Interviewer: How does a binder grip a helical surface where acids and lysines crowd around a small hydrophobic patch?

Designer: That is the problem a nanobody faces on this archaeal Roadblock/LAMTOR2 domain-containing protein. Covering nonpolar surface is generally favorable, but taking water from a charge is costly unless a partner replaces it. All structures and binding changes here come from computer predictions, not laboratory measurements.

Interviewer: The target sequence is: MKPFFQEFCDKVITLDKSIRFAGIADEDGKLMATAERKGLKPLLNPEERAQYAITAATRQYTRLRWEYLLGRINYAMSHYAKLIRATIPIADENSRLSYVLLLSFDVDGENVHNVIMKKIIPLVRKNMGKFLEEHTRTNP

The starting nanobody is: EVQLVESGGGLVQAGESLRLSCAASGSTKSIIWMGWYRQPPGKQREGVAAINFLDKTYYAESVKGRFAISKANAKNTVYLQMNSLRPEDTAVYYCKVSDVYDDYWGQGTQVTVSS

Predicted structure:
Amino acid sequence: MKPFFQEFCDKVITLDKSIRFAGIADEDGKLMATAERKGLKPLLNPEERAQYAITAATRQYTRLRWEYLLGRINYAMSHYAKLIRATIPIADENSRLSYVLLLSFDVDGENVHNVIMKKIIPLVRKNMGKFLEEHTRTNP
Amino acid sequence: EVQLVESGGGLVQAGESLRLSCAASGSTKSIIWMGWYRQPPGKQREGVAAINFLDKTYYAESVKGRFAISKANAKNTVYLQMNSLRPEDTAVYYCKVSDVYDDYWGQGTQVTVSS
Repeated sequence: MKPFFQEFCDKVITLDKSIRFAGIADEDGKLMATAERKGLKPLLNPEERAQYAITAATRQYTRLRWEYLLGRINYAMSHYAKLIRATIPIADENSRLSYVLLLSFDVDGENVHNVIMKKIIPLVRKNMGKFLEEHTRTNP
Repeated sequence: EVQLVESGGGLVQAGESLRLSCAASGSTKSIIWMGWYRQPPGKQREGVAAINFLDKTYYAESVKGRFAISKANAKNTVYLQMNSLRPEDTAVYYCKVSDVYDDYWGQGTQVTVSS
């Protein structure tokens, strides 16, 4: 049993009522764990969610290449009429992607930027060591 | 902020049962994850069972069907019912609870299963 990814997703989902979904995907877009708001009817079916995870992981590579100049990326966000989505890359000190945190929020959620920057990012950074340990163990 | 007291370990014969308890005190309203880990002699610590704030449970394959995790929210206590114990279940068992930012570990309790 590898409870870390599920425990992490559960932690994220409790941080703010505006959070609909939290998922961890690896660098290839394979979902490691997911958590959803209690009672939520997902907008994406499982196949659509898997496609999103692959796309989200792939897109991080183009963002990570700028970290040598711009510093560590915090998040990227897409604001749709029905949903706010965000991604946070989880990368090592050489900007190599290990995982991506996938997020969705209510479209009318207040202060989504502040939720990400003040609640979610600190949780990710606090757990960087564990993420990198998990990645090393599966990719010796 | 969270203190843990483990109990229920001991020496038993193969096939017998034990029930571990872990009582949490302090800032317990923010606990979202409770679980049990074990460290067998000469091996790395491994996850055994966990229960989250939505009462969803998770088990290691090696214990599925034999062990059951449960909690008593009024007592802030998590239990591990260990049935049909085997010598390979011998380990120091650790309670772990987590709030959003911090993990808290119990002191560990020895479980020894003799043949």

Numbering runs sequentially along each chain, not by an antibody scheme. Each round mutates the reference, meaning the best binder so far, and only an improvement replaces it. What happens in round one, with Phe53 to Leu and Val100 to Met?

Designer: Predicted binding is far weaker. In the reference, Phe53 in the binder's CDR2 loop rests on target Asp10 and Thr14, while Val100 in CDR3 meets target Leu15 and Leu123. The variant has no reliable placement, so neither the lost ring nor the longer methionine can be singled out.

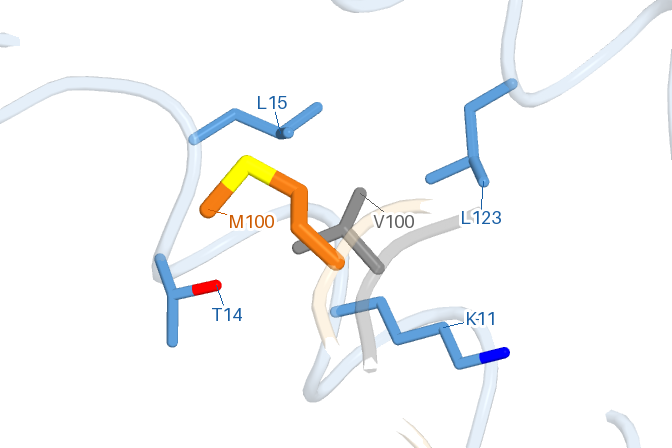
Val100 to Met, with the old side chain gray, the new one orange, and target Lys11, Thr14, Leu15 and Leu123 blue. Each close-up shows one of several predicted models, with close polar atoms joined by dashes; the discussion ignores those that don't recur across predictions.

Interviewer: Round two combines Ile32 to Val, Lys96 to Arg, Val100 to Asp and Asp102 to Glu.

Designer: It underperforms badly in silico, with no dependable pose. Three mutations are conservative, affecting Ile32's packing on target Lys11 and Thr14, Lys96's salt bridge to target Glu7, and Asp102's to target Lys126. Asp100 is the natural suspect, since it would put a charge against leucines, but it is not isolated.

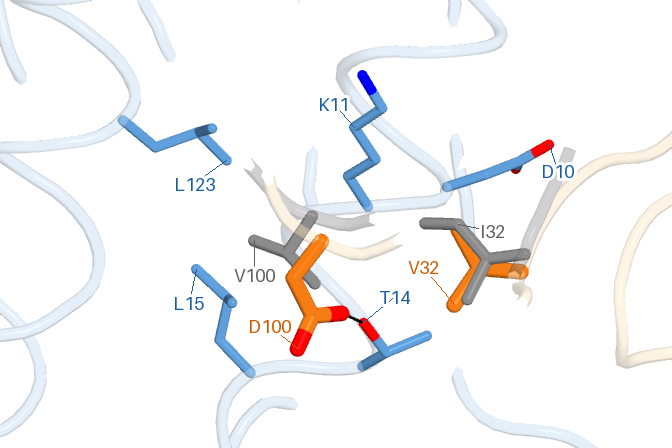
Val100 to Asp and Ile32 to Val, with target Lys11, Thr14, Leu15 and Leu123.

Interviewer: What about Phe53 to Met, Leu54 to Ile, Tyr58 to Gly and Ser98 to Asp?

Designer: That set is predicted to be severely damaging, and its docking is uncertain. Glycine removes the CDR2 ring that lies on target Gln6. Binder Ser98 hydrogen-bonds to target Glu7, so an aspartate there may be repelled.

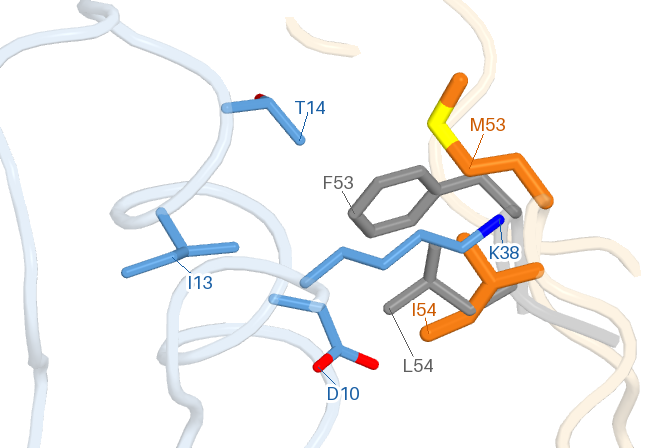
Phe53 to Met and Leu54 to Ile, overlaid on the reference pose near target Asp10, Ile13, Thr14 and Lys38.

Interviewer: Round four pairs Trp33 to Arg with Ser98 to Asn.

Designer: The variant is predicted to bind more weakly. Trp33, in CDR1, spreads across target Pro3, Gln6, Glu7 and Asp10. The mutated binder sits differently, with Arg33 forming salt bridges to target Asp26 and Asp28, and Asn98 against target Lys30. These pairings apparently do not replace what the original site provides.

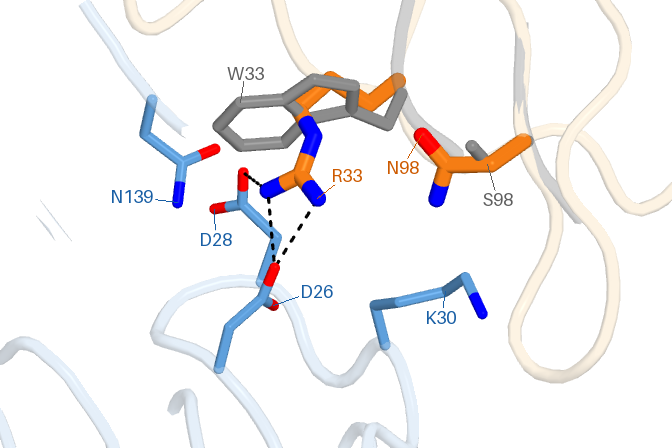
Trp33 to Arg and Ser98 to Asn, with the reference overlaid on the new pose near target Asp26, Asp28 and Lys30.

Interviewer: And Phe53 to Ile, Leu54 to Phe, Tyr58 to Phe and Ser98 to Arg?

Designer: Far inferior by the score. Arginine might seem a good partner for target Glu7, but no trustworthy complex emerges to support that. Its bulk or the CDR2 mutations could be responsible.

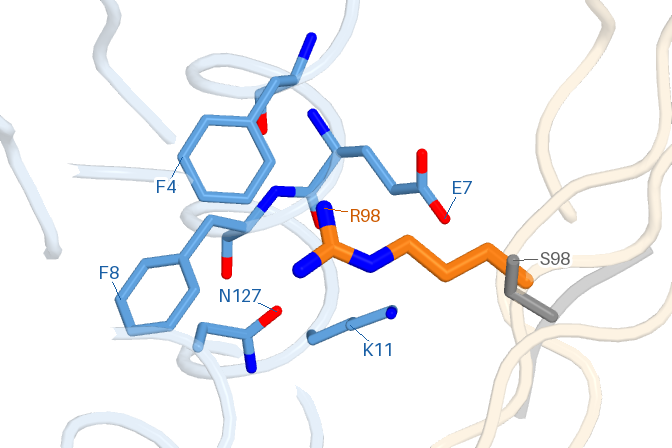
Ser98 to Arg, overlaid on the reference pose among target Phe4, Glu7, Phe8 and Lys11.

Interviewer: Round six brings Tyr58 to Asp and Asp99 to Glu.

Designer: Predicted binding is weaker. Binder position 58 leaves target Gln6 for Met1, which binder Ala50 also reaches. Glu99 makes a backbone hydrogen bond to target Lys11, which Asp99 only grazes. However, Trp33 loses target Pro3, and binder Asp103 loses its salt bridge to target Lys130. Those losses may outweigh the gains.

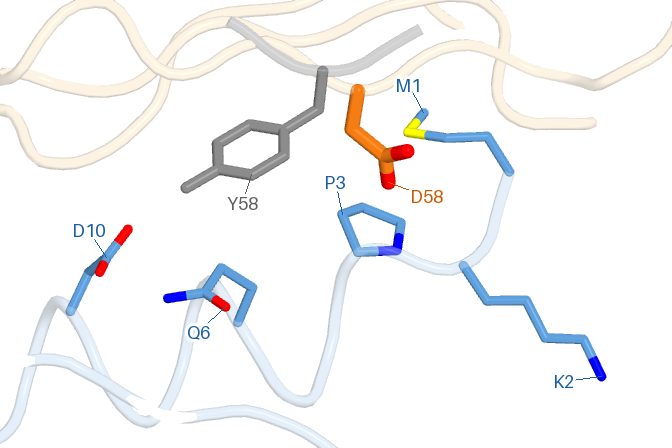
Tyr58 to Asp, with target Met1, Pro3, Gln6 and Asp10.

Interviewer: How do Phe53 to Ile, Tyr58 to Ala, Tyr59 to Asp and Asp99 to Arg fare?

Designer: They underperform by a wide margin in silico, leaving the pose unresolved. Binder Tyr59 and Asp99 only brush target Met1 and Lys11, respectively. Removing the better-packed rings at 53 and 58 is a plausible cause, though the altered charges could matter too.

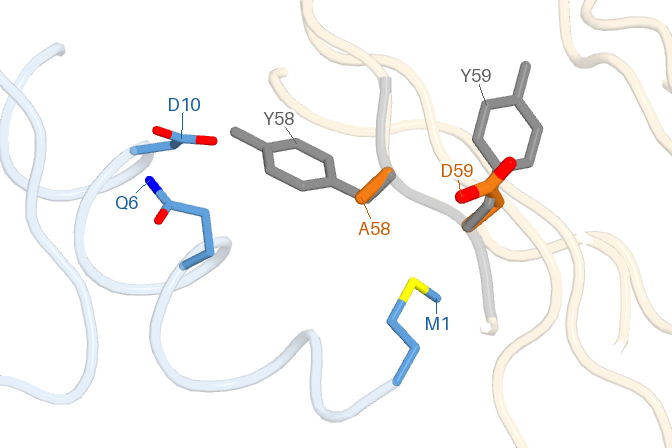
Tyr58 to Ala and Tyr59 to Asp, overlaid on the reference pose beside target Met1, Gln6 and Asp10.

Interviewer: Round eight has Ile32 to Thr, Trp33 to Phe, Tyr58 to Leu and Tyr101 to His.

Designer: This variant is predicted to bind far more weakly and cannot be placed with confidence. Tyr101, in CDR3, lies against target Pro122, Leu123 and Lys126 and hydrogen-bonds to the backbone of target Lys119. Every mutation here shrinks a packing side chain, so the interface probably thins across all three loops.

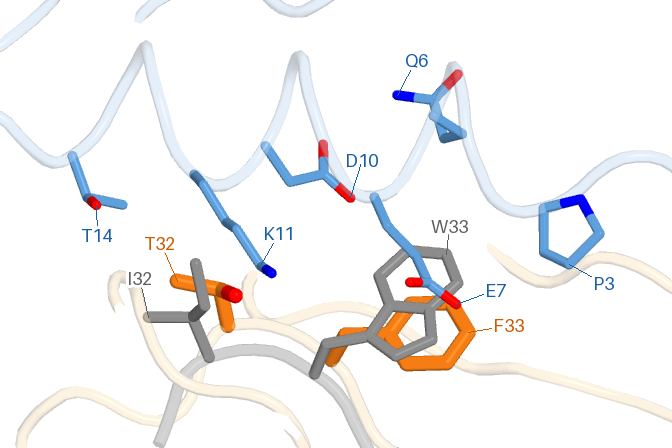
Trp33 to Phe and Ile32 to Thr, with target Pro3, Gln6, Glu7, Asp10, Lys11 and Thr14.

Interviewer: What comes of Asn52 to Lys, Phe53 to Leu, Tyr58 to Phe and Asp102 to Ala?

Designer: They are about level by the score, so the reference stays. The pose changes, though. Binder position 52 trades a hydrogen bond with target Asp10 for a salt bridge with Asp28, and Ala102 makes a backbone hydrogen bond to target Lys30. Leu53 hardly engages, and Phe58 has no consistent partner. This says little about whether the original pose tolerates these mutations.

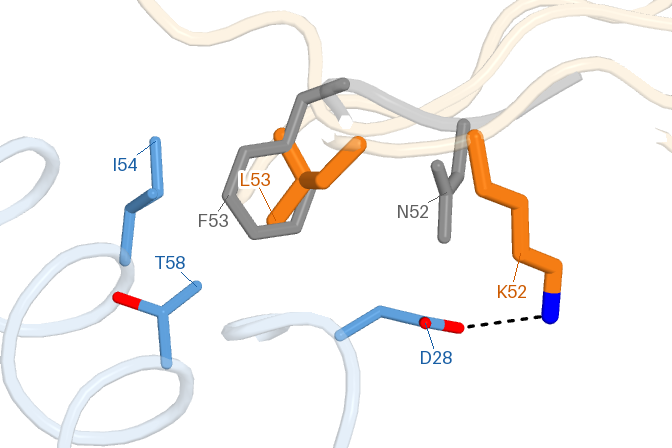
Phe53 to Leu and Asn52 to Lys, with the reference overlaid on the new pose near target Asp28, Ile54 and Thr58.

Interviewer: Round ten takes Phe53 to Asn, Lys96 to Tyr, Tyr101 to Ile and Asp103 to Trp.

Designer: Predicted binding is much weaker, with no settled pose. The binder gives up the rings at 53 and 101, Lys96's salt bridge to target Glu7, and Asp103's pairing with target Lys11 and Lys130. The new aromatics apparently do not compensate.

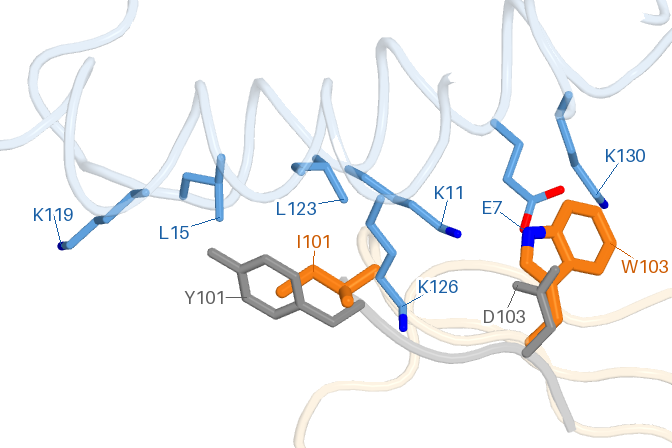
Tyr101 to Ile and Asp103 to Trp, overlaid on the reference pose near target Glu7, Lys11, Leu123 and Lys130.

Interviewer: And Lys29 to Ile, Ile31 to Phe, Ile32 to Val and Phe53 to Ile?

Designer: The set is predicted to be tolerated, with no real gain, and is not kept. Binder positions 29 and 31 make no lasting contact before or after. Val32 holds target Lys11 and Thr14 and adds Asp10, while Ile53 only skims Thr14. Binder Tyr58 gains a hydrogen bond to target Asp10, perhaps offsetting that loss. So the ring at 53 is dispensable in at least this setting.

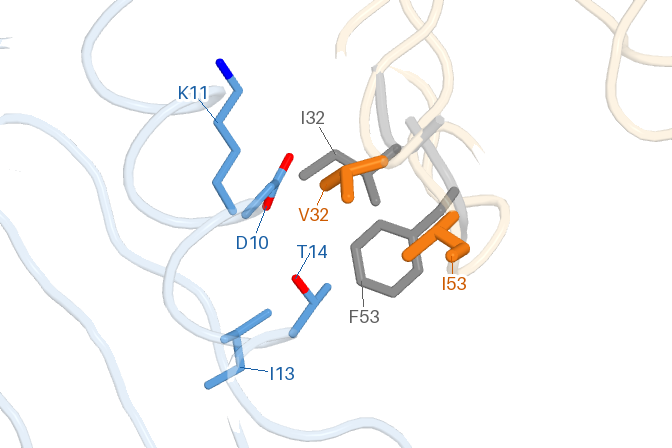
Ile32 to Val and Phe53 to Ile, with target Asp10, Lys11, Ile13 and Thr14.

Interviewer: Round twelve pairs Tyr58 to Thr with Tyr101 to Phe.

Designer: It is greatly inferior by the score, and no credible pose appears. Phenylalanine lacks the hydroxyl that presumably bonds to target Lys119, while threonine offers less surface to target Gln6. Either or both could matter.

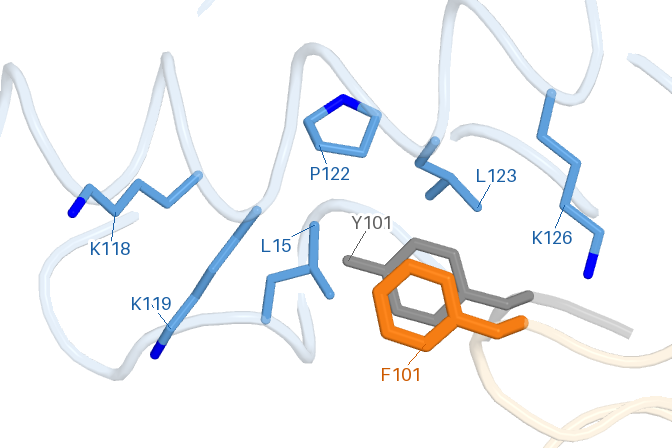
Tyr101 to Phe, with target Lys119, Pro122, Leu123 and Lys126.

Interviewer: What about Trp33 to Tyr with Asp102 to Ile?

Designer: Together they are predicted to be very damaging, and the binder's position is unclear. Tyrosine may cover the target helix less fully than tryptophan, and isoleucine cannot form a salt bridge with target Lys126.

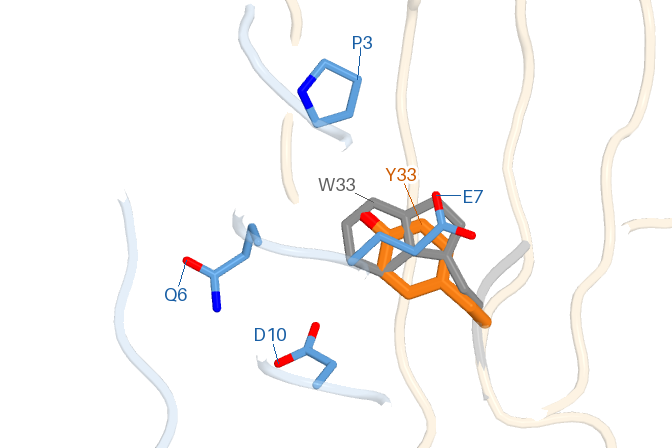
Trp33 to Tyr, with target Pro3, Gln6, Glu7 and Asp10.

Interviewer: Round fourteen pairs Leu54 to Gln with Tyr101 to Trp.

Designer: It outperforms the reference in silico, and both mutations carry forward. Trp101 still lies on target Pro122, Leu123 and Lys126, exchanging the Lys119 hydrogen bond for one from its own backbone to Lys126. The Lys119 bond therefore looks nonessential, and the broader ring may suit this nonpolar patch. Gln54 lightly touches target Glu36 and Lys38, where leucine grazes only Lys38, but it could share the credit.

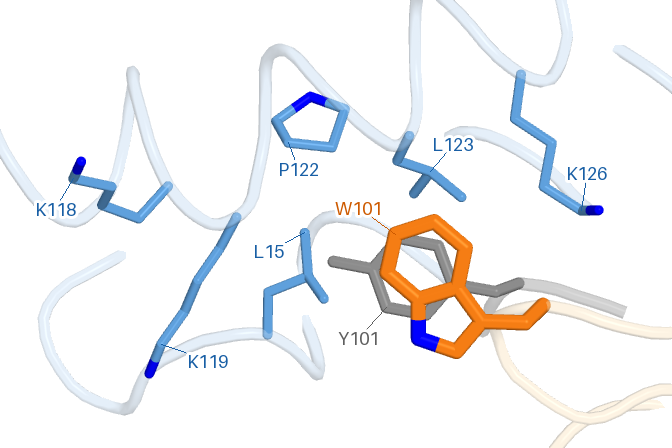
Tyr101 to Trp, with target Lys119, Pro122, Leu123 and Lys126.

Interviewer: On that reference, what do Lys29 to Ser, Lys56 to Asn, Ser98 to Ile and Asp99 to Tyr do?

Designer: The variant is predicted to bind more tightly and becomes the reference. Ile98 packs against target Glu7 in place of serine's hydrogen bond. Binder Lys96 loses its salt bridge to Glu7, but binder Asp103 no longer sits near that like charge. Meanwhile, Ile32 gains packing on target Asp10, and Gln54 hydrogen-bonds to the backbone of target Glu36. Positions 29 and 56 still lack stable contacts, and 99 still only grazes target Lys11. Better packing and less repulsion may explain the gain, though no mutation is isolated.

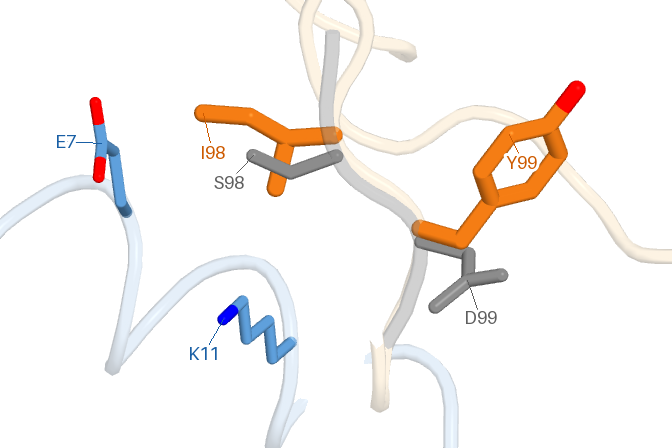
Ser98 to Ile and Asp99 to Tyr, with target Glu7 and Lys11.

Interviewer: Which design is best overall?

Designer: That one, with predicted binding far stronger than at the start and a confidently modelled interface. It carries Lys29 to Ser, Leu54 to Gln, Lys56 to Asn, Ser98 to Ile, Asp99 to Tyr and Tyr101 to Trp.

Its sequence is: EVQLVESGGGLVQAGESLRLSCAASGSTSSIIWMGWYRQPPGKQREGVAAINFQDNTYYAESVKGRFAISKANAKNTVYLQMNSLRPEDTAVYYCKVIYVWDDYWGQGTQVTVSS

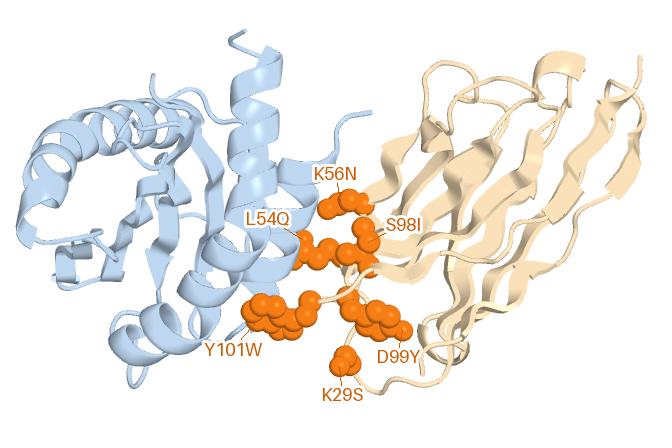
The final complex, with the target pale blue, the binder pale orange and the mutated side chains as orange spheres.

Interviewer: So what does this target want from a binder?

Designer: The predictions favor a large aromatic on each helix: Trp33 across target Pro3, Gln6, Glu7 and Asp10, and Trp101 on target Pro122, Leu123 and Lys126. They also favor branched nonpolar side chains, with isoleucine or valine at 32 against target Lys11 and Thr14, Ile98 on target Glu7, and Val100 on target Leu123. Phe53 adds packing on target Asp10, Ile13 and Thr14, though it appears replaceable. Hydrogen bonds complete the fit, from Asn52 and Trp33 to target Asp10 and from Gln54 to the target's Glu36 backbone.

They disfavor combinations that shrink the rings at 33 or 101, remove the ring at 58, or put charge at 98 or 100, although each warning rests on grouped mutations. Despite this site's many charges, the best predicted interface relies mainly on packing and well-placed hydrogen bonds.